# Antibody Fv mutations at the TusB interface

The target is the sulfurtransferase complex subunit TusB from Gammaproteobacteria.

Target sequence: MSSFDTLHILNKSPEHPRAAQCLDLLSEGDALLLTENGVLLLSAGSLPAIGKVFALSPDVSARGVGNMVGNATLVGFGDMVSLSLQARRVISW

Starting Fv, with heavy (HC) and light (LC) chains each numbered sequentially: VH: QVQLVQSGAEVKKPGASVKVSCKAFGYTFTNYYMHWVRQAPGQGLEWVGWILPNNGGTKYAQKFQGRVTMTRDTSISTAYMELSRLRSDDTAVYYCARGIGPDEIWDLGVWGQGTMVTVSS VL: DIQMTQSPSSVSASVGDRVTIACRASQDILDFLNWYQQRPGKAPQLLIYAADNLQSGVPSRFSGSGSGTDFTLTINSLQPEDFATYYCQQYFSEPMTFGGGTKLEIK

Co-folded model of the target and the binder:
Amino acid sequence: MSSFDTLHILNKSPEHPRAAQCLDLLSEGDALLLTENGVLLLSAGSLPAIGKVFALSPDVSARGVGNMVGNATLVGFGDMVSLSLQARRVISW
Amino acid sequence: QVQLVQSGAEVKKPGASVKVSCKAFGYTFTNYYMHWVRQAPGQGLEWVGWILPNNGGTKYAQKFQGRVTMTRDTSISTAYMELSRLRSDDTAVYYCARGIGPDEIWDLGVWGQGTMVTVSS
Amino acid sequence: DIQMTQSPSSVSASVGDRVTIACRASQDILDFLNWYQQRPGKAPQLLIYAADNLQSGVPSRFSGSGSGTDFTLTINSLQPEDFATYYCQQYFSEPMTFGGGTKLEIK
């Protein structure tokens, strides 16, 4: 059985319209994985209150936001694979 | 080789503070999160927090928030953990630890030798 | 906090035996679980990461299995140097937490 209903993978910066669309669709039982410029959501303020939030560590390090993780869990590439396999569906934004 | 070397044992009275150091060798200090984990005598392991030496960012377990401060000096590749307002139940061996790679943050593959901190009246 | 429960708390076994150690999480942690060995007077050493991946330099007699809430560390053909305490650790949710440990004694 899947551990998440939907895994949302967001690689757009907080100012991008797709980021707002992603956060609007996020619901209880979902997970959010921040990758690439999506990790800048960590520095933009509060993370979403709904869903479990993860951030890809190489992207966090590359953008210097490691001290702004909040309640997000830092993960590696192998964990990203595990998250994807545990979701009923995956949406890449 | 990759190594973490910690400062020596400390004996403190209740109410005091202690500062433990952890010097890194054999790798790029700024690229890896440094964790602190403690172990009371005869007990299991307890995560205290991490510091990212690159920018000094920290995250502490809620239990220690307000009493712990983690810092670093990148010029000497050294991380520090300071615990204030010590109580007898802070008596433990304090370890610094690092992940097996810069991206494997939680897989603690490199450990210091530990620093015994004893808090007694 | 995610509670990690290990069983048994201690076990005695002979050289050559197969030993299994259980770890149960209070909630689903996927495969975000590590195993450590701690010999007396020493720092912990990583054995297994992400439930079933053997750390470099760890003998193949060690293996991990499980996902979700139930995990097992297995030592095949127990050796004298395996006398130690074993800890599981989750990293699915902060704070990172460890099991209470399983002490392995060699008869």

All structures and binding effects are computed predictions rather than experimental measurements.

## Trial 1: LC F32Y/S93Q

LC F32Y/S93Q ranks far worse than the starting design, which remains the parent. Originally, LC Phe32 packs against target Asp79 and Leu83, while LC Ser93 grazes target Lys52 and Thr73. The mutant cannot be placed reliably. An added hydroxyl may be awkward beside leucine, but neither mutation is isolated.

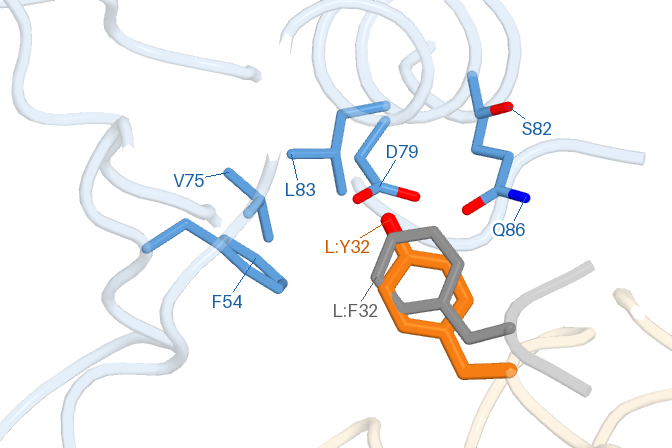
LC F32Y near target Asp79 and Leu83, with the old side chain gray, the new one orange and target residues blue. Each close-up shows one of several predicted models, with close polar atoms joined by dashes; the text counts only contacts that most of the models share.

## Trial 2: LC S93F

LC S93F gives a large predicted loss and is dropped. The serine lies at the fringe of target Lys52 and Thr73, where a phenyl ring may not fit, although there is no dependable mutant pose to show this.

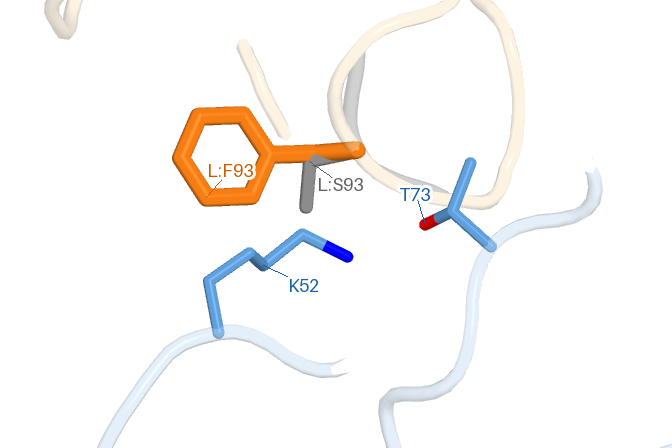
LC S93F beside target Lys52 and Thr73.

## Trial 3: HC D103M

HC D103M ranks about level with the parent, which is kept. HC Asp103 rests against target Pro58, whereas the methionine meets target Thr35, Phe77 and Met80 and hydrogen-bonds through its backbone to target Ser92. The Fv adopts a different pose, so the tie says little about methionine at the original site.

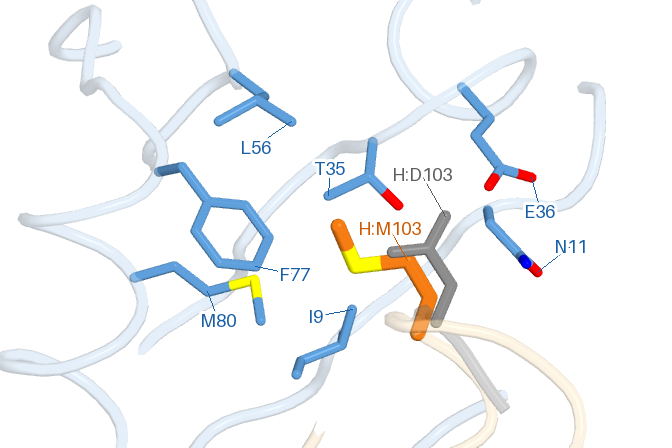
HC D103M near target Thr35, Phe77 and Met80, with the old binder superimposed on the new pose.

## Trial 4: HC T58M

The predicted effect of HC T58M is roughly neutral, and the parent stands. Both side chains only brush target Asn67, suggesting a peripheral position. Elsewhere, LC Phe32 gains packing against target Phe54 without evident benefit.

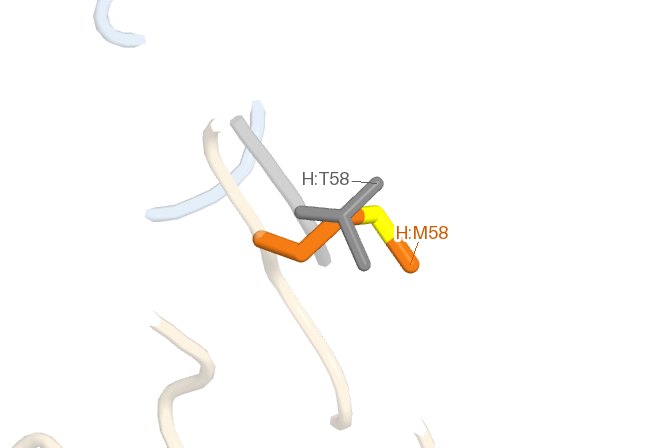
Close-up of HC T58M, with no target residue near enough to draw.

## Trial 5: HC L52D

HC L52D gives a large predicted gain and becomes the parent. The leucine hardly reaches target Gly66, whereas the aspartate hydrogen-bonds to target Ser61. HC Tyr33 also gains packing against target Ser57 and Ser61 and a hydrogen bond to the former's backbone, while LC Asp28 loses its bond to target Ser3. A short acceptor plausibly suits the serine hydroxyl and lets neighboring residues settle closer.

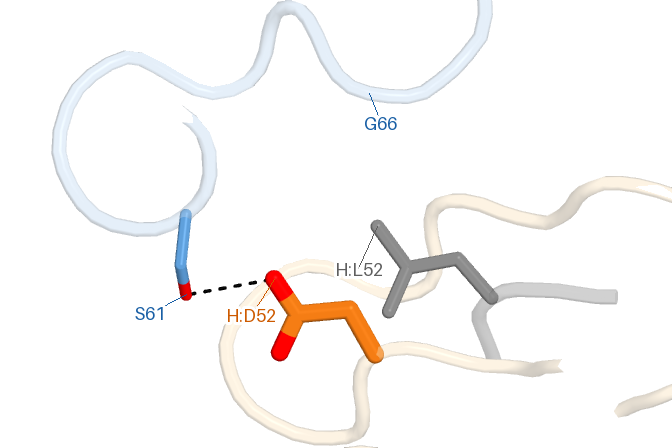
HC L52D with target Ser61 and Gly66.

## Trial 6: LC D31F/F32S

LC D31F/F32S ranks far worse and is discarded. In the parent, LC Asp31 hydrogen-bonds to target Ser82, and LC Phe32 covers target Val75, Asp79 and Leu83. Serine would probably cover that largely nonpolar patch poorly, but the mutant's placement is uncertain and either mutation could be responsible.

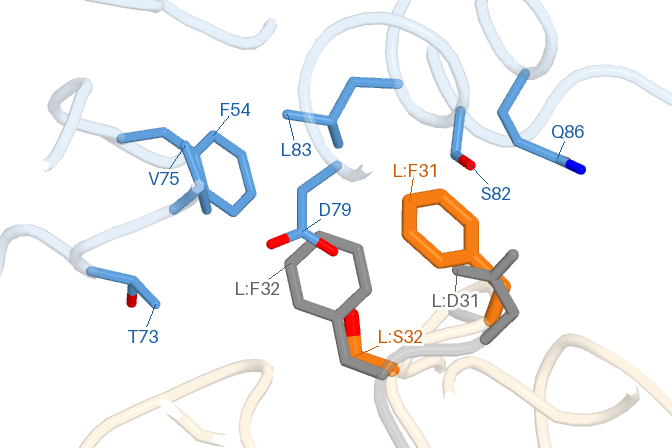
LC D31F/F32S near target Val75, Asp79, Ser82 and Leu83.

## Trial 7: HC D103F and LC E94S

Combining HC D103F with LC E94S has a strongly negative predicted effect, so neither is kept. In this parent, HC Asp103 lies against target Pro58, Gly76 and Phe77. Its backbone hydrogen-bonds to target Ser57 and Gly76, and its side chain to the target Phe77 backbone. Phenylalanine retains only part of the packing, and HC Tyr33 and HC Asn54 also lose hydrogen bonds. These losses may matter more than that of LC Glu94's faint contact with target Val69.

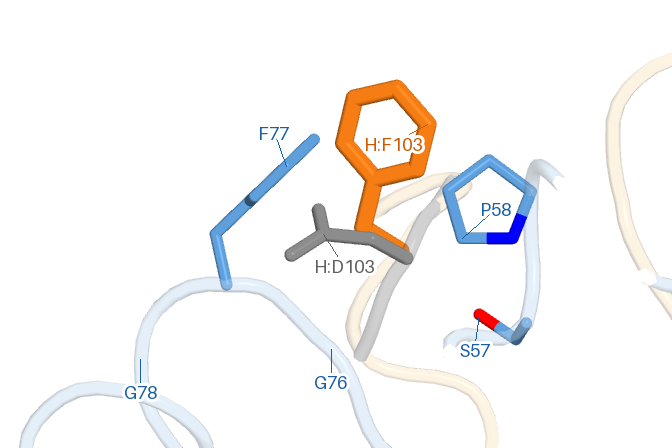
HC D103F with target Ser57, Pro58, Gly76 and Phe77.

## Trial 8: HC D52Y and LC Y91F

HC D52Y with LC Y91F produces a large predicted loss, leaving the parent unchanged. The pair removes the carboxylate that bonds to target Ser61 and the hydroxyl that bonds to target Asp79. Either could matter, and no reliable pose emerges to distinguish them.

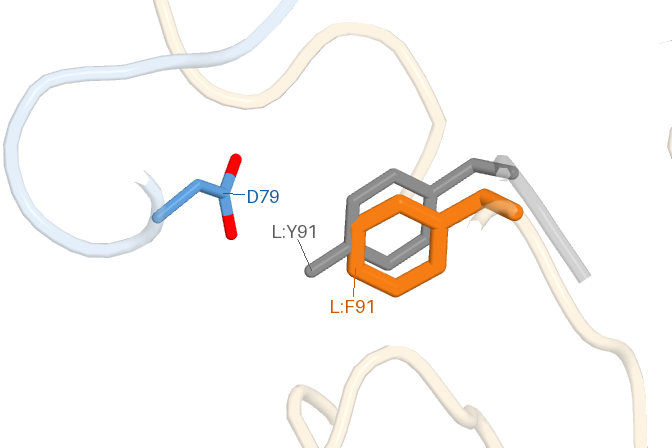
LC Y91F beside target Asp79.

## Trial 9: HC I105L and LC F32M

HC I105L plus LC F32M ranks worse and is set aside. Leucine preserves the isoleucine's contacts with target Ser57 and Leu74. Methionine, however, meets target Phe54 instead of Val75, Asp79 and Leu83, and HC Asp103 loses hydrogen bonds to target Ser57 and Phe77. The aromatic ring may help seat the Fv, though altered branching at HC 105 could also disturb its loop.

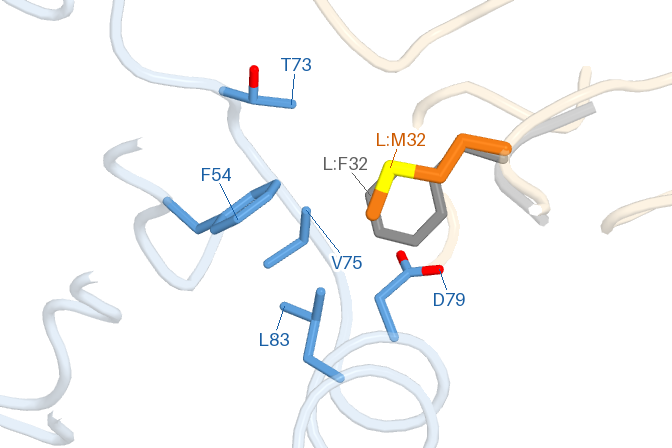
LC F32M among target Phe54, Val75, Asp79 and Leu83.

## Trial 10: HC D103L and LC D31I

For HC D103L with LC D31I, the predicted effect is strongly negative, and the parent stays. Aliphatic side chains cannot reproduce the aspartates' respective hydrogen bonds to the target's Phe77 backbone and Ser82. That explanation remains tentative because the modelled complex is unreliable.

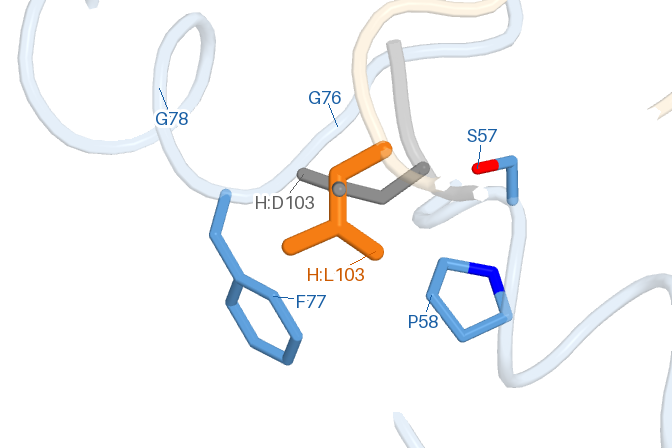
HC D103L near target Pro58, Gly76 and Phe77.

## Trial 11: HC N54S and LC Y91N

HC N54S with LC Y91N ranks far worse and is not retained. HC Asn54 hydrogen-bonds to both the side chain and backbone of target Ser61, while serine keeps only the side-chain bond. Asparagine at LC 91 gives up the tyrosine's bond and packing with target Asp79 and merely skims target Thr73. HC Tyr33 also loses contacts with target Ser57 and Ser61. The shorter replacements may lack the necessary reach.

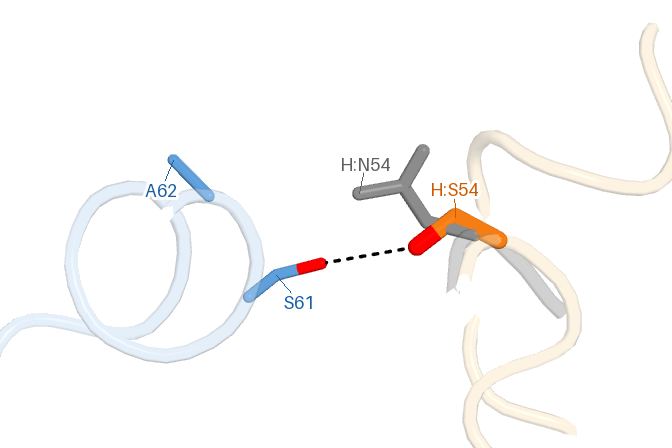
HC N54S beside target Ser61 and Ala62.

## Trial 12: HC P102G/D103W

HC P102G/D103W brings a predicted loss and is dropped. Proline and glycine alike make marginal contact with target Ser57. Tryptophan keeps the backbone bond to that serine and packing against target Pro58 and Phe77, but loses the bonds to target Gly76 and Phe77. HC Tyr33 loses its hold on target Ser57. Both the missing carboxylate and a more flexible loop could contribute.

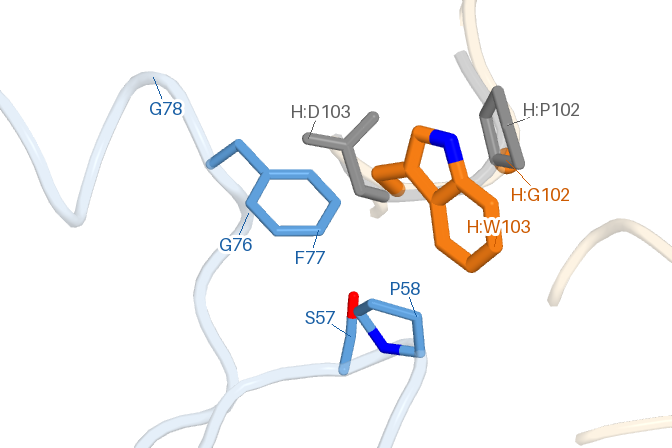
HC P102G/D103W with target Ser57, Pro58, Gly76 and Phe77.

## Trial 13: HC Y33W/G57I

The predicted effect of HC Y33W/G57I is positive, and both mutations carry forward. HC Gly57 has no stable contact, whereas isoleucine lies along target Gly64, Gly66 and Asn67. HC Trp33 maintains packing against target Ser61 and Leu74 but lacks the tyrosine's contacts with target Ser57. Covering the glycine-rich loop, whose backbone is accessible, may explain the gain, though the contributions cannot be separated.

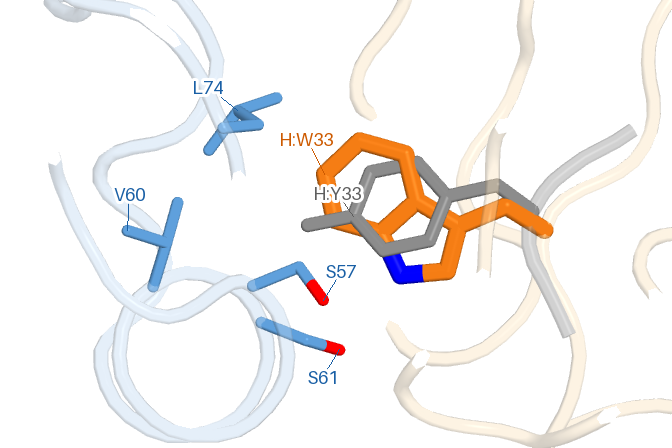
HC Y33W with target Ser57, Val60, Ser61 and Leu74.

## Trial 14: HC D107H and LC D31F

HC D107H with LC D31F ranks better and becomes the parent. LC Phe31 trades the aspartate's hydrogen bond to target Ser82 for packing along the target helix at Asp79, Ser82, Leu83 and Gln86. HC His107 just reaches target Asp79, where its predecessor has no lasting contact. Elsewhere, HC Trp50, HC Lys59 and LC Phe32 lose contacts with target Leu74, Gly70 and Asp79, respectively.

Broader helix coverage and less negative charge near target Asp79 could each outweigh those losses. The result also points to LC F32S as the likelier liability in trial 6, although the backgrounds differ.

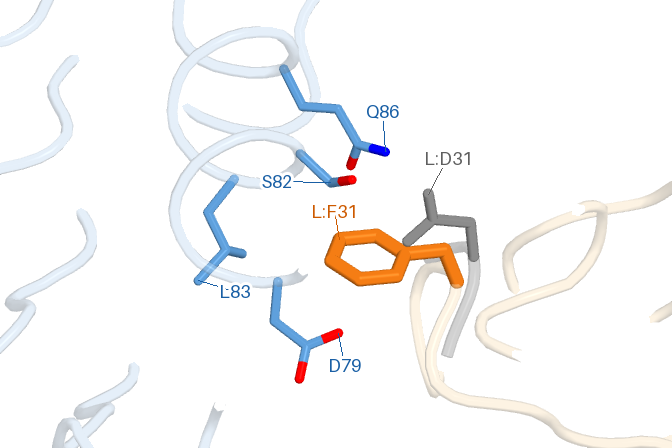
LC D31F with target Asp79, Ser82, Leu83 and Gln86.

## Trial 15: HC I57N/D103W

HC I57N/D103W results in a predicted loss, so the parent is retained. Asparagine hydrogen-bonds to target Asn67 and rests against it, but gives up the isoleucine's packing against target Gly64 and Gly66. Tryptophan stays on target Ser57 and Pro58 and reaches Ser61, leaving target Gly76 and Phe77. HC Glu104 takes over those contacts and is no longer close to the like charge of target Asp79, yet this apparently fails to compensate.

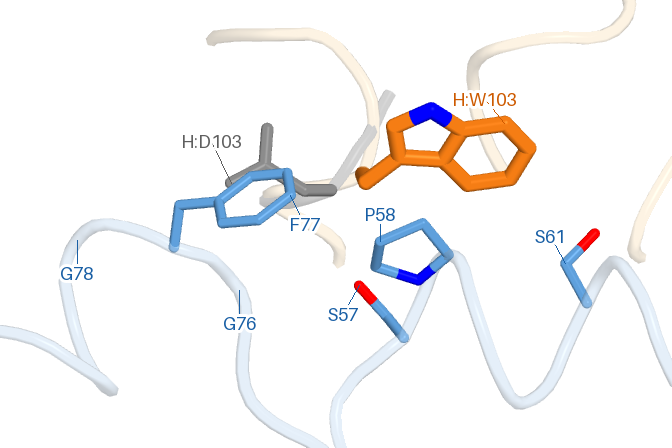
HC D103W near target Pro58, Ser61, Gly76 and Phe77.

## Final design

The best design is the trial 14 variant, carrying HC Y33W/L52D/G57I/D107H and LC D31F. It ranks far better than the start, and its interface is predicted with confidence.

Final sequence: VH: QVQLVQSGAEVKKPGASVKVSCKAFGYTFTNYWMHWVRQAPGQGLEWVGWIDPNNGITKYAQKFQGRVTMTRDTSISTAYMELSRLRSDDTAVYYCARGIGPDEIWHLGVWGQGTMVTVSS VL: DIQMTQSPSSVSASVGDRVTIACRASQDILFFLNWYQQRPGKAPQLLIYAADNLQSGVPSRFSGSGSGTDFTLTINSLQPEDFATYYCQQYFSEPMTFGGGTKLEIK

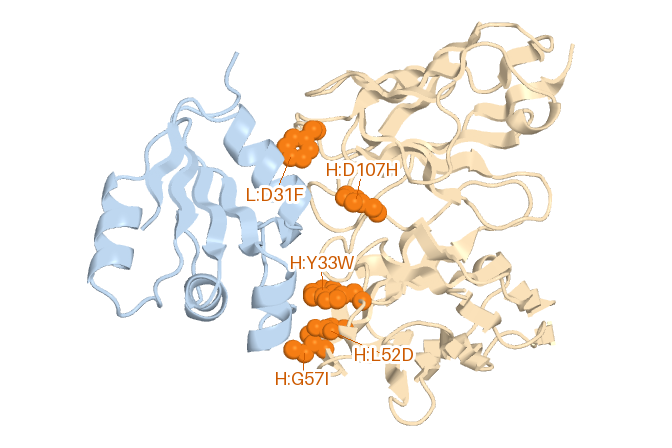
The whole final complex, with TusB pale blue, the Fv pale orange and side chains that differ from the start as orange spheres.

## What the predictions favor against TusB

Around target Ser61, the predictions favor compact hydrogen-bonding side chains: HC Asp52, the only individually isolated gain, alongside HC Asn54 and HC Asn55. Aspartate also appears to suit HC 103, where it engages the target Phe77 backbone. LC Tyr91 supplies a hydroxyl to target Asp79.

Elsewhere, aromatic and aliphatic packing is favored. LC Phe31 covers the target helix from Asp79 to Gln86, and LC Phe32 and LC Phe92 meet the strands around target Phe54. HC Trp33, HC Ile105 and the unvaried HC Trp106 gather on target Leu74, while HC Ile57 covers the glycine-rich loop.

The predictions argue against bulk at LC 93, replacing LC Phe32 or LC Tyr91, and shortening HC Asn54. Hydrophobic replacements at HC 103 at best tie, in a different pose. Most of these preferences rest on paired mutations, so their assignment to individual positions remains an inference.